Biochemist: The target is a bacterial BrnT family toxin: MDCEFDPQKSAINKEKHGIDFIEAQQLWQDITALEVPARSETEERYALIAFYNCKIWTVIFTRREGKIRIISCRRARDGEKKAYHNS

The starting design is an antibody Fv: VH: EVQLVQSGAEVKKPGESLKISCKGSGYTFANYRIAWVRQMPGKGLEWMGMINPRESATSYSPSFQGQVTISADKSITTAYLQWSSLKASDTAMYYCARLGGIRVLAFDYWGQGTLVTVSS VL: DIVMTQTPLSSPVTLGQPASISCRSSQSLLSHRGEEGLSWLQQRPGQPPRLLIYKASNRFSGVPDRFSGSGAGTDFTLKISRVEAEDVGVYYCMQSRQAPFTFGGGTKVEIK

Co-folded model of the target and the binder:
């Protein structure tokens, strides 16, 4: 998978949420992952809700020139978990 | 109507390169993974790997990792299976198959197959 | 890797009689979504495989109702209630619970 990200933001995400953007790429291996539009006023952003390491995560990303740019990754919220299981 | 149409049969010699194709139509190509499945003469089915065309994300069976390359071109809704150097043991029927969405979780549509024969 | 074991290897049946094919997996195929990642394929002579059953028990579009799937966890069964001449071929189970996706060894159904 062609992926890019800010290494400094990846390290901050690891500290805050327990997952960096190298590890977050594993969310794309979940063939039952749910992709939904994410709120953004200036660019198209998406949320991928996926199962990894016995937990459900939400990664926020954009698509640029055939690449995935990871913006953030956190534990899925209750509504996102419901959407994942009910999809 | 969903269709997967594969390139025609190939007769090759060991050491030659080959790229075979699988063209999807009748659906949004980028929304579904495409897998390649080998069937050796008189044998069962083997999953070789798959591609998510939207992200160009590939996964391979350990048995085929480093042996083949799976790729896709979304602009012409086509997936590819490629060898850099064929062996006689690559003689087989090769199918492409679409992985249905989360409502199916199975290979719901299959190509007609591409017979590859590799012999001296 | 999840090993898929099919029995029998060959199932000769009389036209109009039932056939039953077993598939066992080395690990549970129940996903964290509560769905069985198990499907059944039919391959008629000289043809590509086609999907019959997905998620253990759901018939795919256009599949006759004489085909039914059942089972959960590690044990699954495909049944053909009344075998017809067009049902001759090789049947495969397949797991899509985790990569690498794996197939059973196949069961040849033939008319005796």
């Amino acid at each position: 998978m062609d992926c890019e990200f800010d290494p400094q933001k990846s390290a901050i995400n690891k500290e805050k949420h327990g997952i960096d953007f190298i590890e977050a790429q594993q969310l794309w291996q979940d063939i039952t992952a749910l992709e939904v539009p994410a709120r953004s006023e200036t660019e198209e952003r998406y949320a991928l809700i996926a199962f990894y390491n016995c937990k459900i995560w939400t990664v926020i990303f954009t698509r640029r020139e055939g690449k995935i740019r990871i913006i953030s990754c956190r534990r899925a919220r209750d509504g996102e978990k419901k959407a994942y299981h009910n999809s | 109507e969903v269709q997967l149409v594969q390139s025609g049969a190939e007769v090759k010699k060991p050491g030659e390169s080959l790229k075979i194709s699988c063209k999807g139509s009748g659906y949004t190509f980028a929304n579904y993974r495409i897998a390649w499945v080998r069937q050796m003469p008189g044998k069962g089915l083997e999953w070789m790997g798959m591609i998510n065309p939207r992200e160009s994300a590939t996964s391979y069976s350990p048995s085929f990792q480093g042996q083949v390359t799976i790729s896709a071109d979304k602009s012409i809704t086509t997936a590819y299976l490629q060898w850099s150097s064929l062996k006689a043991s690559d003689t087989a029927m090769y199918y492409c198959a679409r992985l249905g969405g989360i409502r199916v979780l199975a290979f719901d549509y299959w190509g007609q197959g591409t017979l590859v024969t590799v012999s001296s | 890797d999840i090993v898929m074991t099919q029995t029998p290897l060959s199932s000769p049946v009389t036209l109009g009689q039932p056939a039953s094919i077993s598939c066992r997996s080395s690990q549970s195929l129940l996903s964290h979504r509560g769905e069985e990642g198990l499907s059944w394929l039919q391959q008629r002579p000289g043809q590509p495989p086609r999907l019959l059953i997905y998620k253990a028990s759901n018939r795919f579009s256009g599949v006759p109702d004489r085909f039914s799937g059942s089972g959960a966890g590690t044990d699954f069964t495909l049944k053909i209630s009344r075998v017809e001449a067009e049902d001759v071929g090789v049947y495969y189970c397949m797991q899509s619970r985790q990569a690498p996706f794996t197939f059973g060894g196949g069961t040849k159904v033939e008319i005796k």

Where do they meet?

Structural biologist: The structures and binding changes here are all predictions, not measurements. Numbering runs sequentially along each chain. Target Ile31, in a loop, is surrounded by VH Arg33, Leu99 and Leu105 and VL Phe101. On one side, CDR-H2 meets target Met1, Trp28 and Ile68 and the charged strand residues Glu35 and Arg63. On the other, CDR-H3 and CDR-L1 share target Thr32 and the C-terminal stretch from Tyr84 to Ser87.

Biochemist: Taking that as the working design, what does VH Arg54Tyr do?

Structural biologist: The mutant ranks lower. This CDR-H2 arginine forms a salt bridge with target Glu35, although it also lies against the like-charged Arg63. Tyrosine cannot supply that bridge, which may explain the drop, but the mutant cannot be placed reliably on the target. Arginine stays.

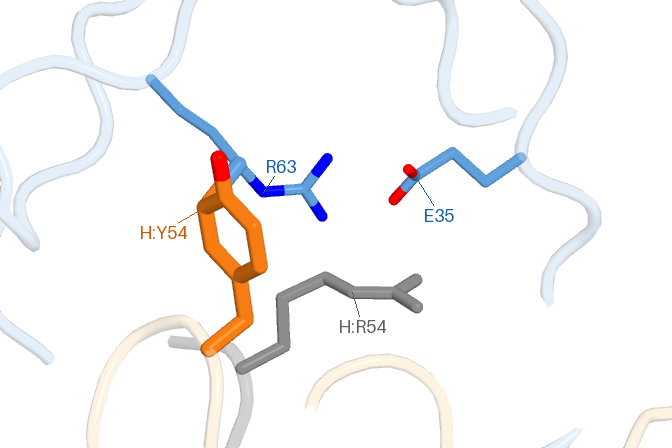
VH Arg54Tyr is shown with the old side chain in gray, the new one in orange, and target Glu35 and Arg63 in blue. Only one of the repeated predictions is pictured each time, with dashes for its possible hydrogen bonds; a bond that most other predictions lack is treated as absent in the text.

Biochemist: What about VH Glu55Tyr + Ile102Arg?

Structural biologist: It ranks far higher and becomes the working design. In CDR-H2, Glu55 pairs with target Arg63 but sits near the negative Glu35. Tyrosine gives up the salt bridge, hydrogen bonds to Glu35, and adds target Phe61 to the packing against Met1, Trp28 and Ile68. An aromatic ring with a hydroxyl plausibly suits this greasy patch with its polar edge.

In CDR-H3, Ile102 simply rests against target Thr32 and Ser87, whereas arginine hydrogen bonds to the backbones of Thr32, Tyr84 and Ser87 and touches Leu34. VL Arg33 loses one hydrogen bond to target Ser87. This mutant alone cannot divide the credit between its substitutions.

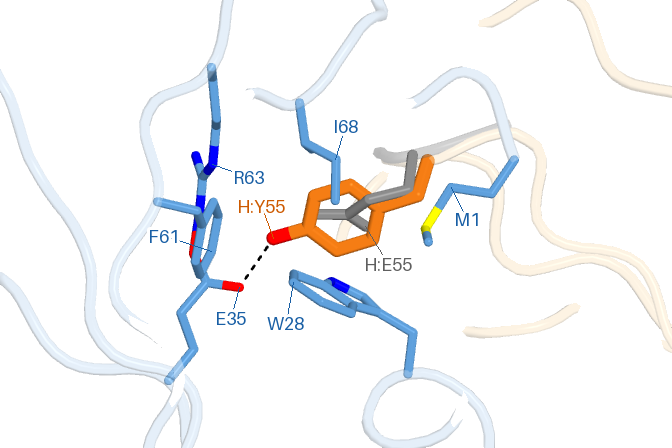
VH Glu55Tyr is shown among target Met1, Trp28, Glu35, Phe61, Arg63 and Ile68.

Biochemist: And VL His32Phe + Arg33Asn, in CDR-L1?

Structural biologist: That pair ranks far lower and is dropped. Phenylalanine keeps histidine's contact with target Phe51, and its backbone hydrogen bonds to His85. Asparagine touches only target His85, giving up arginine's packing against Thr32 and Tyr84 and its bonds to the Tyr84 and Ser87 backbones. VH Arg102 also leaves target Leu34. Either substitution could be responsible.

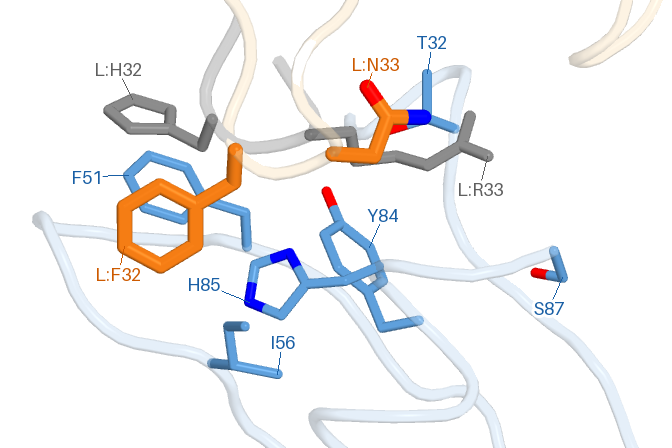
VL His32Phe + Arg33Asn is shown near target Thr32, Phe51, Tyr84, His85 and Ser87.

Biochemist: How does VH Arg102Lys fare?

Structural biologist: It ranks lower, so arginine remains. Lysine keeps the charge and the bond to the target Thr32 backbone, and it bonds to Ser87, but it loses the backbone bonds to Tyr84 and Ser87 and the Leu34 contact. New bonds from VH Arg33 to the target Asp30 and Ile31 backbones do not compensate. Arginine's broad guanidinium group probably bridges several acceptors better than a single amine does.

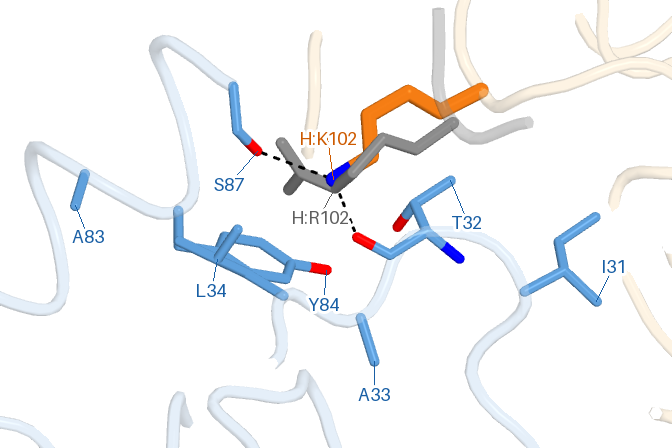
VH Arg102Lys is shown with target Thr32, Leu34, Tyr84 and Ser87.

Biochemist: What happens with VH Arg33Glu + Arg102Gln?

Structural biologist: This mutant ranks far lower and is set aside. In the working design, Arg33 of CDR-H1 bonds to the target Trp28 backbone and lies against Ile31, while VH Arg102 bonds to the backbone at target Thr32 and the C-terminal stretch. Glutamate cannot donate such bonds, and glutamine is shorter and neutral. With no dependable model of the complex, that explanation is tentative and singles out neither substitution.

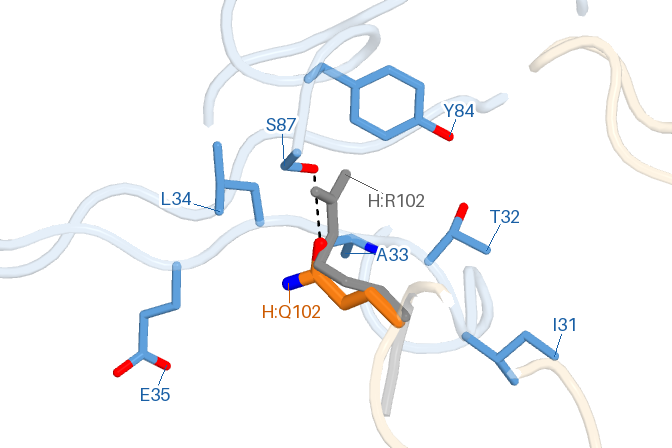
VH Arg102Gln is shown near target Thr32, Leu34, Tyr84 and Ser87.

Biochemist: What does VL Gly37Arg do?

Structural biologist: It ranks higher and joins the working design. This CDR-L1 glycine has no stable contact with the target, and arginine only grazes Ile31 and Thr32. Elsewhere, VH Arg33 gains a bond to the target Asp30 backbone. The effect may be indirect, since the new side chain's contacts explain little.

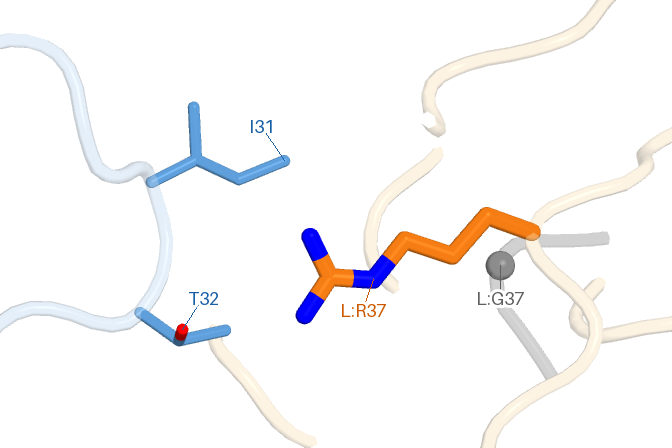
VL Gly37Arg is shown beside target Ile31 and Thr32.

Biochemist: And VL Arg33Leu?

Structural biologist: The leucine mutant ranks higher and is carried forward. It gives up arginine's bonds to the target Tyr84 and Ser87 backbones, but keeps the packing against Thr32 and Tyr84 and adds His85. Nonpolar coverage seems to matter more here than hydrogen bonding. That fits the earlier asparagine, which loses this packing, although it comes with a second substitution.

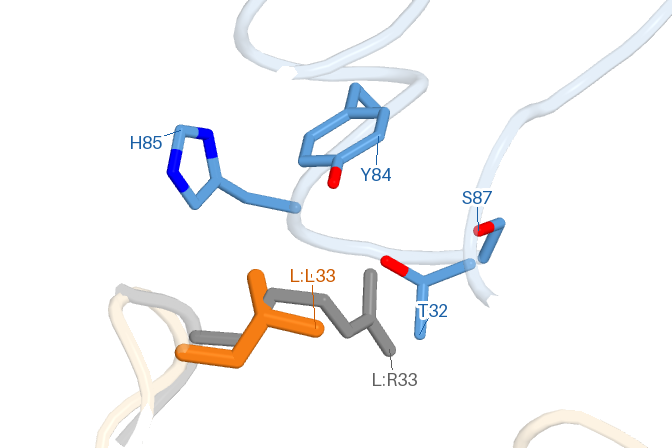
VL Arg33Leu is shown with target Thr32, Tyr84, His85 and Ser87.

Biochemist: What about VH Arg102Ile, which restores the starting residue?

Structural biologist: It ranks lower and is not kept. In the working design, arginine now bonds to the target Thr32 and Tyr84 backbones and to Ser87. Isoleucine retains only packing against Thr32, and VH Tyr55 loses touch with target Met1. This isolates a benefit from arginine, at least in the present background, probably through its hydrogen bonds.

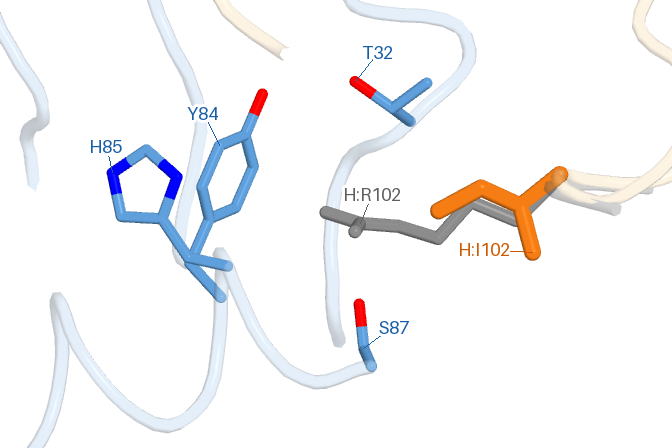
VH Arg102Ile is shown near target Thr32, Tyr84, His85 and Ser87.

Biochemist: How does VL His32Phe do on its own?

Structural biologist: Alone, it ranks far lower, so histidine stays. Both rings lie against target Phe51 and Tyr84, but in the current design histidine also hydrogen bonds to Tyr84, which the phenylalanine ring cannot do. The site appears to favor a ring with a polar atom. This substitution may also contribute to the earlier CDR-L1 pair's result.

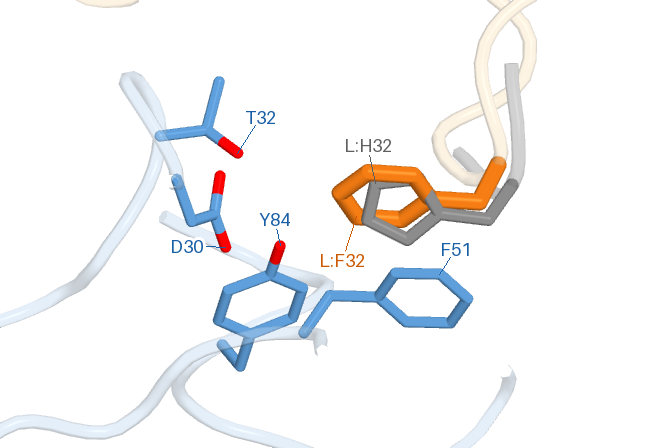
VL His32Phe is shown among target Asp30, Thr32, Phe51 and Tyr84.

Biochemist: And VH Ser59Gln, in CDR-H2?

Structural biologist: The ranking is essentially unchanged, and the working design keeps serine. Serine just brushes target Gln29, whereas glutamine packs against it and forms a hydrogen bond. That bond may merely replace bonds to water, so an added contact need not improve predicted binding.

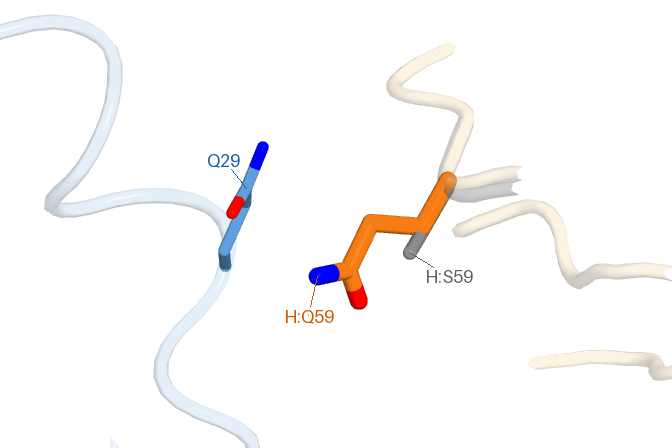
VH Ser59Gln is shown beside target Gln29.

Biochemist: What does VH Arg102Glu do?

Structural biologist: It ranks far lower and is discarded. Arginine's bonds to target Thr32, Tyr84 and Ser87 disappear, leaving a glancing contact with Ser87. The backbone bond between VH Ser56 and target Met1 goes too. A carboxylate is probably repelled by the backbone oxygens that suit arginine.

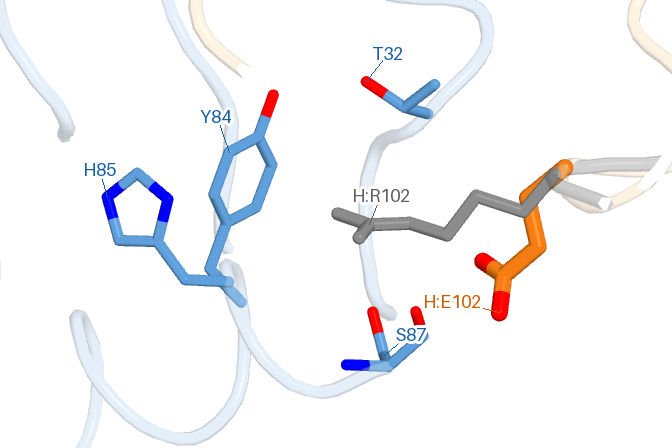
VH Arg102Glu is shown with target Thr32, Tyr84, His85 and Ser87.

Biochemist: How about VH Ser59Leu + Arg102Leu?

Structural biologist: Together they rank lower, and neither is kept. VH Leu59 makes fuller contact with target Gln29 than serine does. VH Leu102 still lies against target Thr32 and Ser87 but makes none of arginine's hydrogen bonds. The other mutants at 102 make that the likelier cause, although the pair does not prove it.

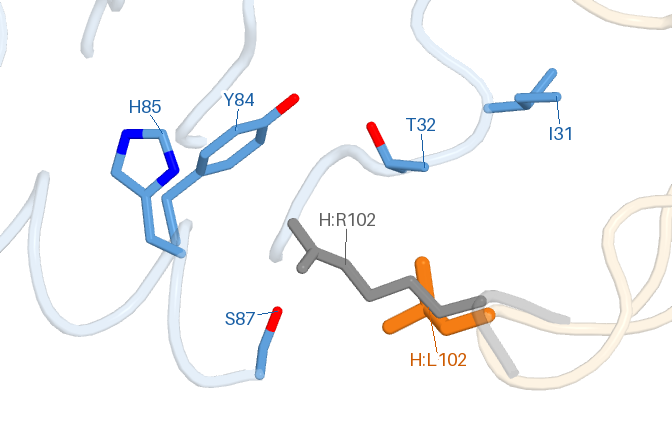
VH Arg102Leu is shown near target Ile31, Thr32, Tyr84 and Ser87.

Biochemist: And VH Arg102Gly?

Structural biologist: Glycine ranks lower, leaving the working design as it is. Without a side chain, the position loses its hold on target Thr32, Tyr84 and Ser87. Neighboring VH Arg103 gains a bond to the target His85 backbone, which does not make up the loss. The drop is smaller than with glutamate, suggesting that a negative charge here costs more than an empty space.

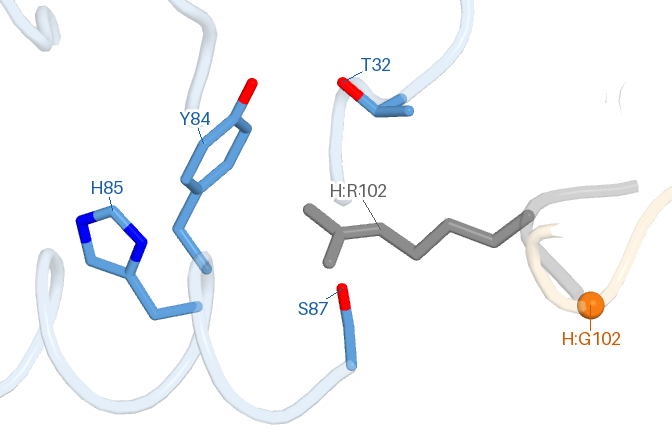
VH Arg102Gly is shown with target Thr32, Tyr84, His85 and Ser87.

Biochemist: What happens with VH Arg33Asn + Leu99Phe?

Structural biologist: The mutant ranks far lower and is dropped. VH Arg33 bonds to the target Trp28 and Asp30 backbones, and both it and Leu99 of CDR-H3 press against target Ile31. Asparagine may be too short and phenylalanine too bulky, but the mutant's placement is too uncertain to tell.

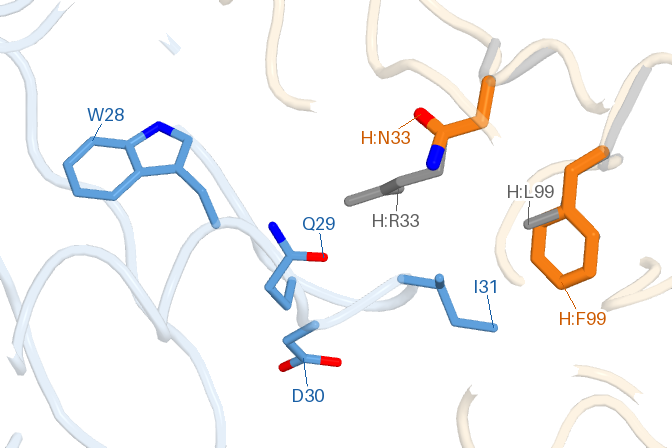
VH Arg33Asn + Leu99Phe is laid onto the working design's pose, near target Trp28, Gln29, Asp30 and Ile31.

Biochemist: And VH Arg54Asp + Tyr55Met?

Structural biologist: It ranks far lower, so neither substitution is adopted. In the working design, VH Arg54 sits near target Arg63 and no longer bridges to Glu35. Aspartate gains a salt bridge with Arg63 but brings its negative charge close to Glu35. Methionine keeps target Trp28 and Ile68, adds Cys3 and Gln25, and makes a backbone bond to Asp2, while losing tyrosine's contacts with Met1 and Phe61 and its bond to Glu35.

Elsewhere, VH Ser56 trades its bond to target Met1 for one to Asp2, VH Arg33 loses target Asp30, and VL Phe101 leaves target Ile31. The interface seems to shift broadly, and neither substitution can be blamed alone.

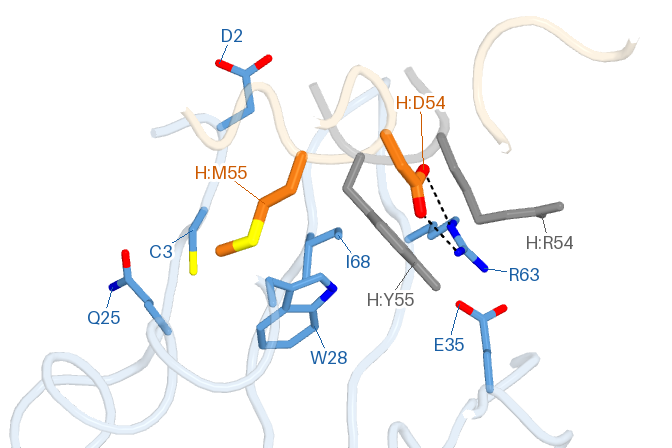
VH Arg54Asp + Tyr55Met is shown among target Asp2, Cys3, Trp28, Glu35, Arg63 and Ile68.

Biochemist: Which design comes out best overall?

Structural biologist: The working design with VH Glu55Tyr + Ile102Arg and VL Arg33Leu + Gly37Arg. It ranks far higher than the start, and its interface is predicted with confidence.

Its sequence is: VH: EVQLVQSGAEVKKPGESLKISCKGSGYTFANYRIAWVRQMPGKGLEWMGMINPRYSATSYSPSFQGQVTISADKSITTAYLQWSSLKASDTAMYYCARLGGRRVLAFDYWGQGTLVTVSS VL: DIVMTQTPLSSPVTLGQPASISCRSSQSLLSHLGEERLSWLQQRPGQPPRLLIYKASNRFSGVPDRFSGSGAGTDFTLKISRVEAEDVGVYYCMQSRQAPFTFGGGTKVEIK

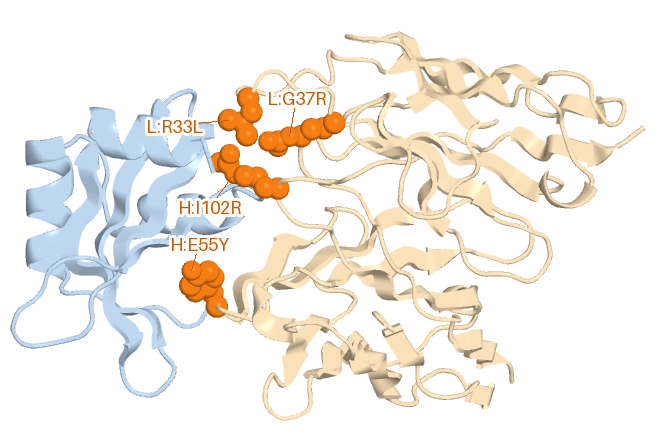
The whole complex shows the target in pale blue and the binder in pale orange, with side chains that differ from the start as orange spheres.

Biochemist: So what does this target want from a binder?

Structural biologist: The predictions favor arginine at VH 102, donating hydrogen bonds to target Thr32 and the C-terminal stretch. Lysine, isoleucine and glycine all fall short there, and glutamate especially so. In CDR-L1, they favor histidine over phenylalanine at VL 32, bonding to target Tyr84, and a nonpolar leucine at VL 33. Arginine at VL 37 helps for unclear reasons. Tyrosine at VH 55 appears to suit the hydrophobic patch beside target Glu35, although no mutant isolates it.

They also favor keeping VH Arg33, Leu99 and Leu105 and VL Phe101 around target Ile31, though the first two change only in pairs and the other two are untested. Glutamine at VH 59 offers no clear gain. Beyond an acid at VH 102, the changes they argue against are tyrosine at VH 54, loss of the polar ring at VL 32, and disturbing the residues that enclose target Ile31.